# Refining a nanobody against a TonB C-terminal domain protein

The starting design is a 122-residue nanobody modelled against a TonB C-terminal domain-containing protein from Denitratisoma sp. DHT3.

Target: MAPLVPAPSEPMAIHHAPQPPVAATSVARQADAASAPIVTAARFDADYLRNPTPAYPPASRRFNEEGSVLLRVLVSAGGSPLRVEVRQGSGYRRLDEAAREAVARWRFVPARLGAEPVEAWVEVPVEFSLAS

Starting design: EVQLQASGGGFVQPGGSLRLSCAASGATIIDSTIGWFRQAPGKEREFVSAIADGGAILHYYADSVKGRFTISRDNSKNTVYLQMNSLRAEDTATYYCAWSSDVTSVGNYDYWGQGTQVTVSS

Co-folded model of the target and the binder:
């Protein structure tokens, strides 16, 4: 039996949350490297994944709804989004659902514990702005 | 023809901050991707950050700058900014901005600005 890790494979930055995390999200994990295996976070932003941006809902454009949605995504060891939750909503359910539905169809680079892909959460901030 | 004007570079001590600007003309920063790259002498150009606006907006960062750099935009000025905090000597480079009509890619760009020099030294 082989350890099978046919993850989709390219790394993603932790592009998240309104505050790029203190470098601590990645650094905190790497600060623990001397006493634990290196952990790399799940990612969504590798160029080869070609994840489409969520579409702006037409009704939201019509009603001038704007805001940011912070999603958290449980990414499987294979790079699939197992759960997509709205961690902080935009104030408009339509925007929140548009972000959640689009990201549910994305592919991810899975997190790793050393060389092993593992299931982990990743945050995905999505902004809706009509400044066009 | 798209033109990109990068500015805001300078000399700064380690730990300091700078904000770079990339003003675009001939194309909008909406429905497009603006990326920042940097190149130190004798090294290959490397990706720093990008902002993609294809309806919703996504922000991208290289691992080496996460938590220290923030990309943002002002659509009324058709300008993208890179706020650079906690600067280190290894951030010394010429910084270039680039534009692409492809909002799904952060690696391929159609037009490039001239650079702006960032020097981090005490």
């Amino acid at each position: 039996m082989a350890p099978l890790v046919p993850a989709p494979s390219e790394p993603m930055a932790i592009h998240h949350a309104p505050q790029p995390p203190v470098a601590a999200t990645s650094v905190a994990r790497q600060a623990d490297a001397a006493s634990a295996p290196i952990v790399t976070a799940a990612r969504f932003d590798a160029d080869y994944l070609r994840n489409p941006t969520p579409a702006y809902p037409p009704a939201s454009r019509r009603f001038n709804e704007e805001g940011s949605v912070l999603l958290r995504v449980l990414v499987s060891a294979g790079g699939s989004p197992l759960r997509v939750e709205v961690r902080q909503g935009s104030g408009y359910r339509r925007l929140d659902e548009a972000a959640r539905e689009a990201v549910a169809r994305w592919r991810f680079v899975p997190a790793r514990l050393g060389a092993e892909p593992v299931e982990a959460w990743v945050e995905v901030p999505v902004e809706f702005s009509l400044a066009s | 023809e798209v033109q990109l004007q990068a500015s805001g570079g300078g000399f700064v001590q380690p730990g300091g901050s700078l904000r770079l600007s990339c003003a675009a003309s001939g194309a909008t920063i909406i429905d497009s991707t603006i990326g920042w790259f940097r190149q130190a002498p004798g090294k290959e150009r490397e990706f720093v950050s990008a902002i993609a606006d294809g309806g919703a907006i996504l922000h991208y960062y290289a691992d080496s700058v996460k938590g220290r750099f923030t990309i943002s935009r002002d659509n009324s000025k058709n300008t993208v900014y890179l706020q650079m905090n906690s600067l280190r000597a290894e951030d010394t480079a010429t910084y270039y901005c680039a534009w692409s009509s492809d909002v799904t890619s952060v690696g391929n760009y159609d037009y490039w600005g001239q650079g702006t020099q960032v020097t981090v030294s005490s």

Every structure and binding outcome described here is computed rather than measured. Numbering runs sequentially along each chain and follows no antibody scheme.

The nanobody sits mainly on two of its binding loops. In CDR2, Ala56 and Ile57 pair their backbones with target Pro54 and Glu127, the Gly54 backbone hydrogen-bonds to target Thr53, and Leu58 rests against target Thr53 and Trp106. In CDR3, Asp102 forms a salt bridge with target Arg50, while residues 105 to 107 hydrogen-bond to target Asp47.

Each mutant is compared with its parent, the best design so far. Residues belong to the binder unless marked as the target's.

## 1. Gly55Phe

Should the Gly55Phe mutant be considered a downgrade from the parent?

Result: Yes, a predicted downgrade. Gly55 in CDR2 only grazes target Thr53, Pro54, Tyr56 and Arg61. With phenylalanine, the nanobody cannot be placed reliably. The ring may lack room, or the loop may need glycine's flexibility.

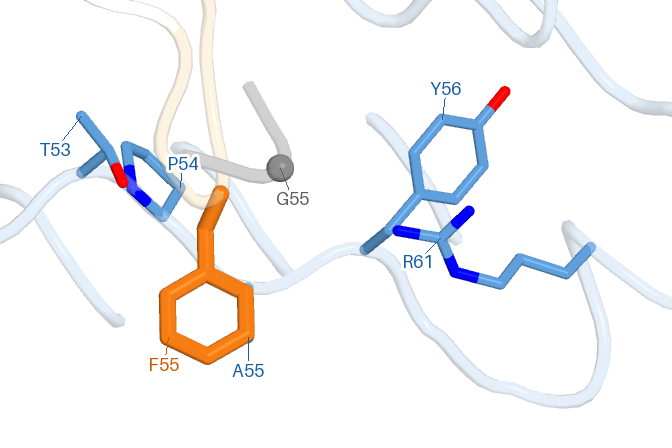
Gly55Phe overlaid on the parent's pose near target Thr53, Pro54, Tyr56 and Arg61, with the old residue gray, the new orange and the target's blue. Dashes in these pictures mark polar contacts in a single prediction; some don't hold up in repeat predictions, and the text doesn't count them.

## 2. Leu58Tyr

Is the Leu58Tyr mutant a stronger binder than the parent?

Result: No, it is predicted to be weaker. Leu58 in CDR2 lies against target Thr53 and Trp106, whereas the mutant has no dependable pose. Tyrosine's larger, flat ring may fit poorly where leucine sits.

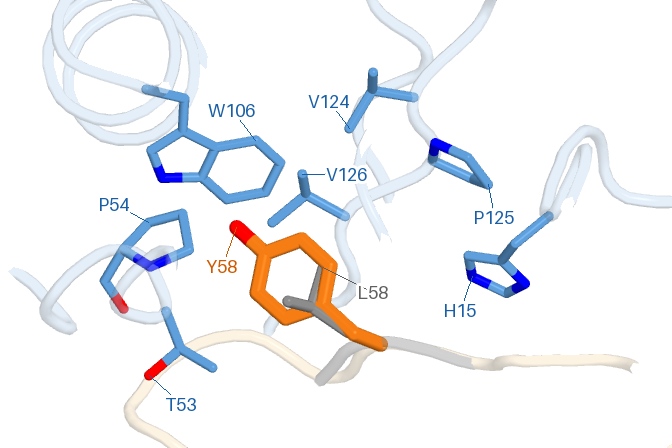
Leu58Tyr overlaid on the parent's pose near target Thr53, Trp106 and Val126.

## 3. Ile30Val

Is Ile30Val tolerated without loss of affinity?

Result: Yes, and predicted affinity even improves. Ile30 in CDR1 touches target Ser132, while the shorter valine makes no lasting target contact. The contacts do not explain the gain. Ile30Val is carried forward.

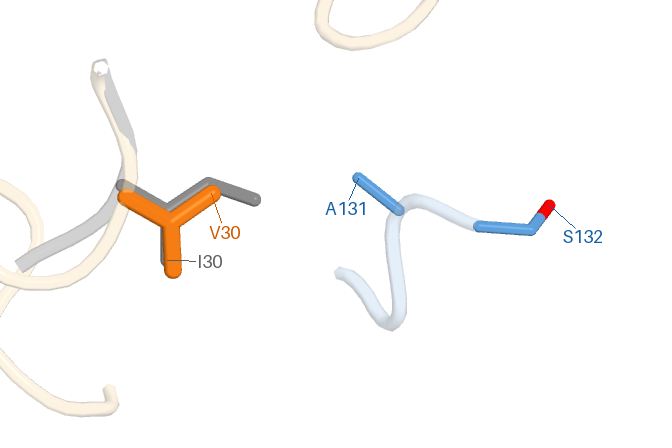
Ile30Val with target Ala131 and Ser132.

## 4. Leu58Pro

Is the Leu58Pro mutant predicted to bind the target more strongly?

Result: No, it is predicted to bind far more weakly. In this parent, Leu58 nestles against target Thr53, Pro54 and Trp106; with proline, the placement becomes uncertain. Proline has less reach and constrains the backbone, so it could disturb both packing and loop shape.

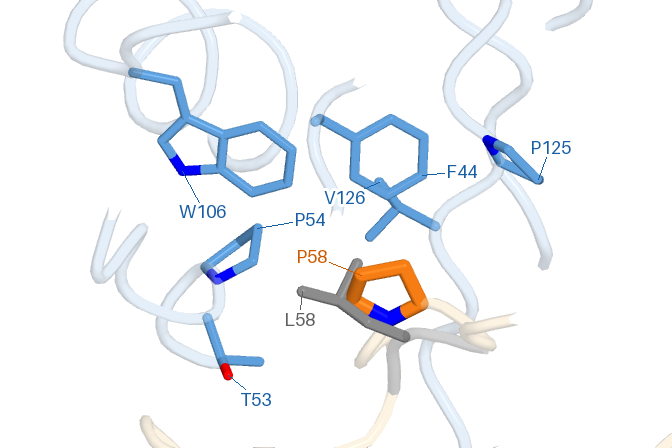
Leu58Pro overlaid on the parent's pose near target Thr53, Pro54 and Trp106.

## 5. Ile57Leu

Would the Ile57Leu mutant outcompete the parent for the target?

Result: Plausibly not; the predictions look evenly matched. At this CDR2 position, both residues lean on target Glu127 and pair with its backbone. That hydrogen bond uses no side-chain atoms, which may be why either isomer serves. The parent keeps Ile57.

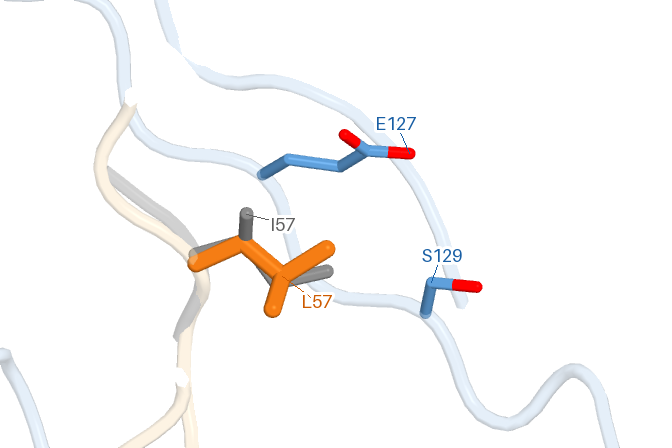
Ile57Leu with target Glu127 and Ser129.

## 6. Gly54Leu

Does the Gly54Leu mutant count as a downgrade from the parent?

Result: Yes, a large predicted downgrade. Gly54 in CDR2 only brushes target Thr53 and Pro54 in this parent, yet leucine leaves the complex without a convincing arrangement. A glycine with little contact can still matter, perhaps by allowing a tight turn or a close approach.

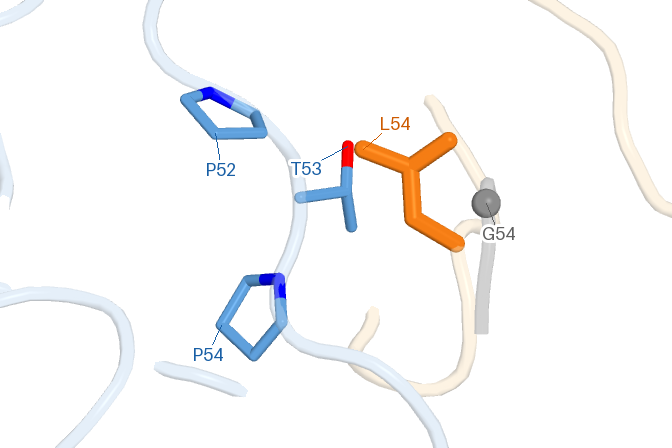
Gly54Leu overlaid on the parent's pose near target Pro52, Thr53 and Pro54.

## 7. Ala56Trp

Does Ala56Trp make a stronger binder than the parent?

Result: No, a far weaker one by prediction. Ala56 in CDR2 pairs with the backbone of target Pro54 and tucks against that residue and target Phe128. The mutant has no trustworthy pose, suggesting that a space suited to a methyl group cannot take an indole.

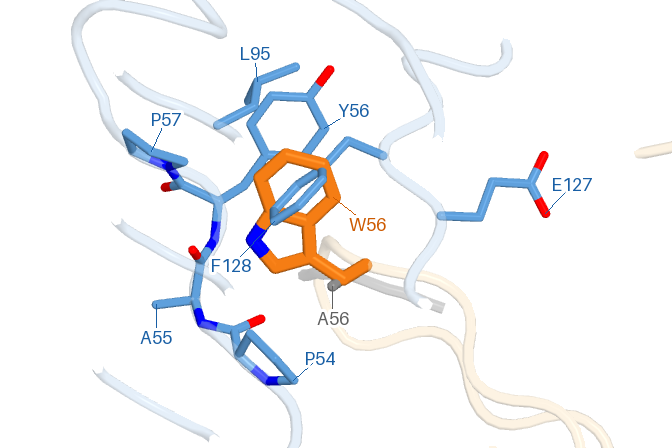
Ala56Trp overlaid on the parent's pose near target Pro54, Tyr56 and Phe128.

## 8. Leu58Val

Is Leu58Val tolerated without loss of affinity?

Result: No, the predicted loss is large. Leucine reaches target Thr53, Pro54 and Trp106, but the valine mutant cannot be positioned with confidence. Hydrophobicity alone seems insufficient: valine is shorter and branches nearer the backbone.

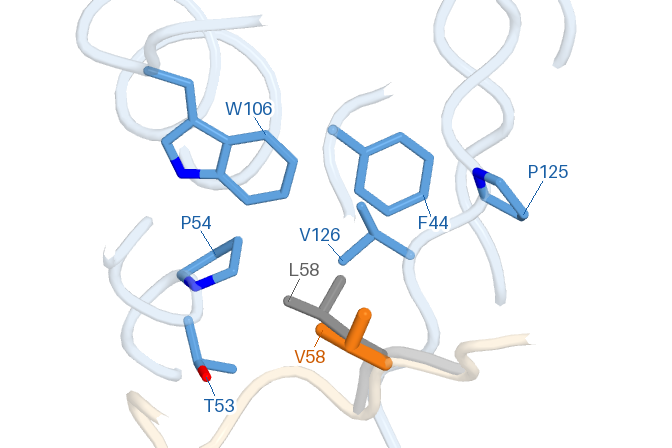
Leu58Val overlaid on the parent's pose near target Thr53, Pro54 and Trp106.

## 9. Val103Asn

Is the Val103Asn mutant predicted to bind more strongly?

Result: No, its predicted binding is comparable. Either side chain at this CDR3 position only skims target Thr53. Nearby, residues 105 to 107 lose their original hydrogen bonds to target Asp47, and Ser105 bonds to that residue's backbone instead. The contacts leave unclear why this costs so little. The parent keeps Val103.

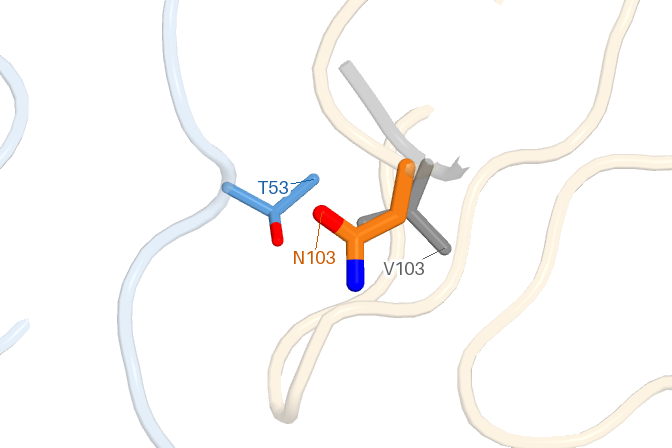
Val103Asn with target Thr53.

## 10. Gly54Lys

Would the Gly54Lys mutant outcompete the parent?

Result: No, it is expected to lose by a wide margin. Glycine's light touch on target Thr53 and Pro54 gives way to an uncertain pose. Since charged lysine and hydrophobic leucine both fare badly, added bulk or lost backbone freedom is a likelier cause than charge.

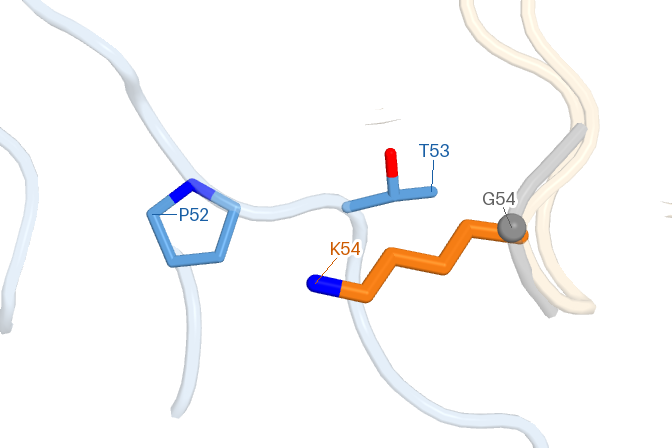
Gly54Lys overlaid on the parent's pose near target Pro52 and Thr53.

## 11. Gly107Arg

Should the Gly107Arg mutant be considered a downgrade from the parent?

Result: No, a large predicted upgrade. Gly107 in CDR3 offers only a backbone hydrogen bond to target Asp47. Arginine keeps it, rests against that residue and forms a salt bridge with target Asp45, despite the nearby positive charge of target Arg43.

Elsewhere, Val103 settles against target Thr53, Val106 meets target Asp45, and the Asn108 backbone bonds to target Asp47. The long side chain plausibly helps seat CDR3 on this acidic stretch. Gly107Arg is carried forward.

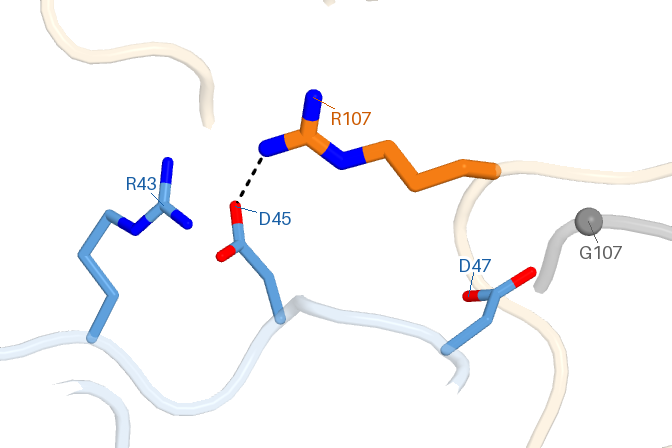
Gly107Arg with target Arg43, Asp45 and Asp47.

## 12. Asp31Gly

Is the Asp31Gly mutant a stronger binder than the parent?

Result: No, it is modelled as weaker. Neither residue at this CDR1 position keeps contact with the target, but target Thr53 loses its hydrogen bond with Gly54 and its packing with Val103. Glycine may loosen CDR1 and so unsettle the neighbouring loops.

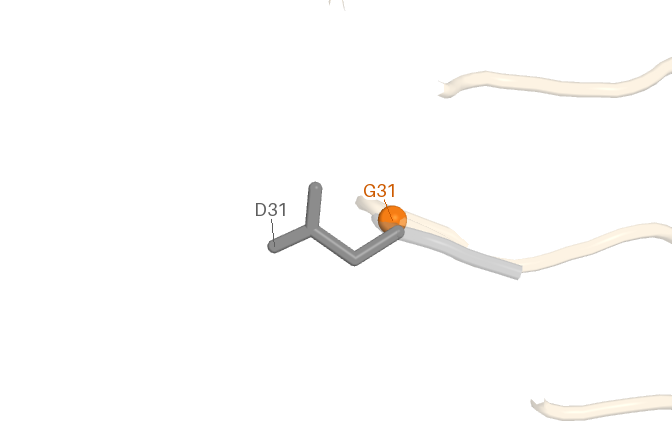
Asp31Gly with the parent overlaid on the mutant's pose and no target residue close enough to draw.

## 13. Ala52Met

Can the parent take Ala52Met without losing affinity?

Result: No, predicted affinity falls. Both residues at this CDR2 position hardly reach target Thr53. However, Val103 trades its packing there for a backbone hydrogen bond, and the bonds from Gly54 to target Thr53 and from Asn108 to target Asp47 disappear. The bulkier methionine may displace the loops.

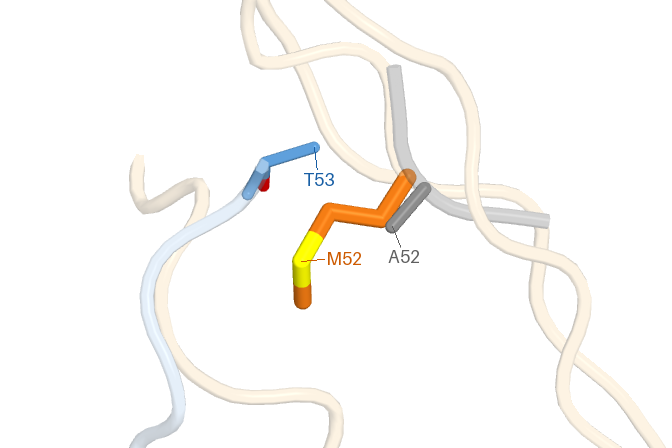
Ala52Met with target Thr53.

## 14. Asp53Leu

Is the Asp53Leu mutant predicted to bind more strongly?

Result: Yes, its computed binding is stronger. Neither side chain at this CDR2 position steadily touches the target. The hydrogen bond to target Thr53 moves from the backbone of Gly54 to that of Gly55, and framework Arg73 gains one to target Ser129. The benefit looks indirect, perhaps arising from loop shape. Asp53Leu is carried forward.

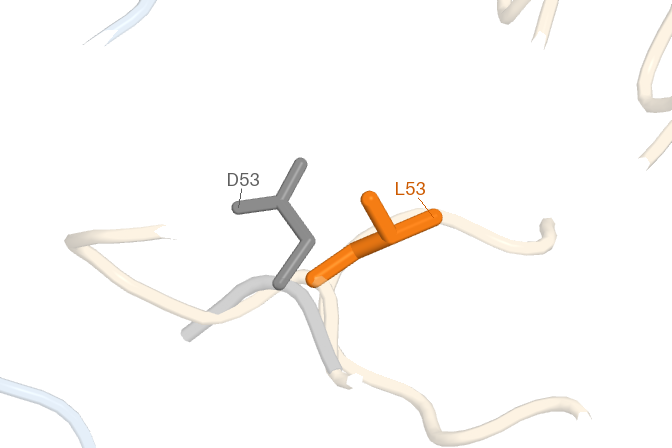
Asp53Leu, with no target residue close enough to draw.

## 15. Leu58Val

Would Leu58Val, made in the current parent, outcompete that parent?

Result: No, it is expected to lose. Leucine now contacts target Thr53, Pro54, Trp106 and Val126; of these, valine keeps only Thr53 and Trp106, supporting the idea that reach matters. The penalty is milder than in mutant 8, possibly because the interface has more support elsewhere.

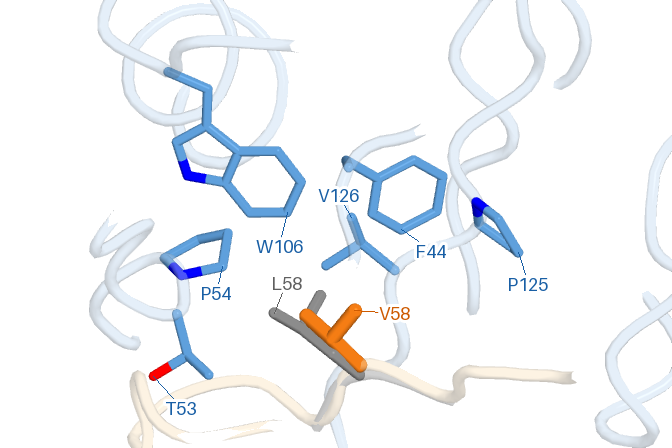
Leu58Val with target Thr53, Pro54, Trp106 and Val126.

## 16. Arg107Phe

Does the Arg107Phe mutant count as a downgrade from the parent?

Result: No, the prediction is essentially a lateral move. Phenylalanine gives up the salt bridge but lies against target Asp45 and Asp47, keeps the backbone bond to the latter and removes the like charge near target Arg43. Ser76 also gains a backbone pairing with target Ser132. Positive charge thus seems dispensable here, with packing perhaps compensating. The parent keeps Arg107.

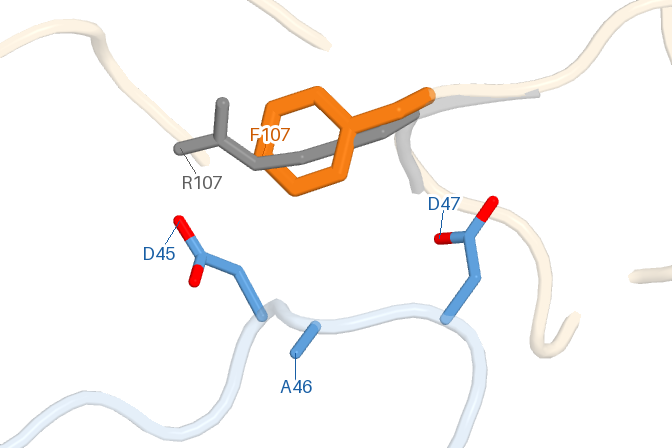
Arg107Phe with target Asp45, Ala46 and Asp47.

## The final design and what the target wants

The best design is Ile30Val+Asp53Leu+Gly107Arg. It is predicted to bind far better than the start, and its interface is modelled with confidence.

Final design: EVQLQASGGGFVQPGGSLRLSCAASGATIVDSTIGWFRQAPGKEREFVSAIALGGAILHYYADSVKGRFTISRDNSKNTVYLQMNSLRAEDTATYYCAWSSDVTSVRNYDYWGQGTQVTVSS

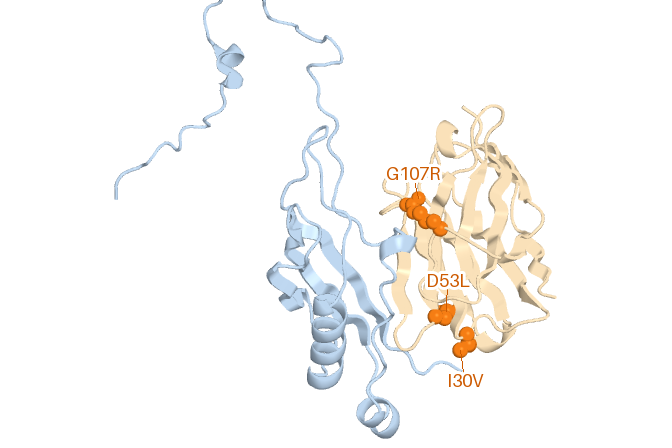
The final complex, with the target pale blue, the binder pale orange and the side chains of Ile30Val+Asp53Leu+Gly107Arg as orange spheres.

The predictions favor a CDR2 whose backbone bonds to target Thr53, Pro54 and Glu127. That goes with glycines at 54 and 55, a small alanine at 56, and either isoleucine or leucine at 57. At 58, leucine suits the patch around target Trp106 better than tyrosine, proline or valine.

In CDR3, they favor a large side chain at 107, arginine or phenylalanine, against target Asp45 and Asp47, with the backbone hydrogen bond preserved. Position 103 accepts valine or asparagine in the parent tested. Salt bridges from Asp102 to target Arg50 and from Arg73 to target Glu127, along with Tyr60 against target Phe44 and Asp45, also line the final interface, though no replacement tests them.

Away from direct contact, the predictions favor Val30 and Leu53 and disfavor glycine at 31 and methionine at 52. Above all, they argue against adding bulk at 54 to 56 or giving up the leucine at 58.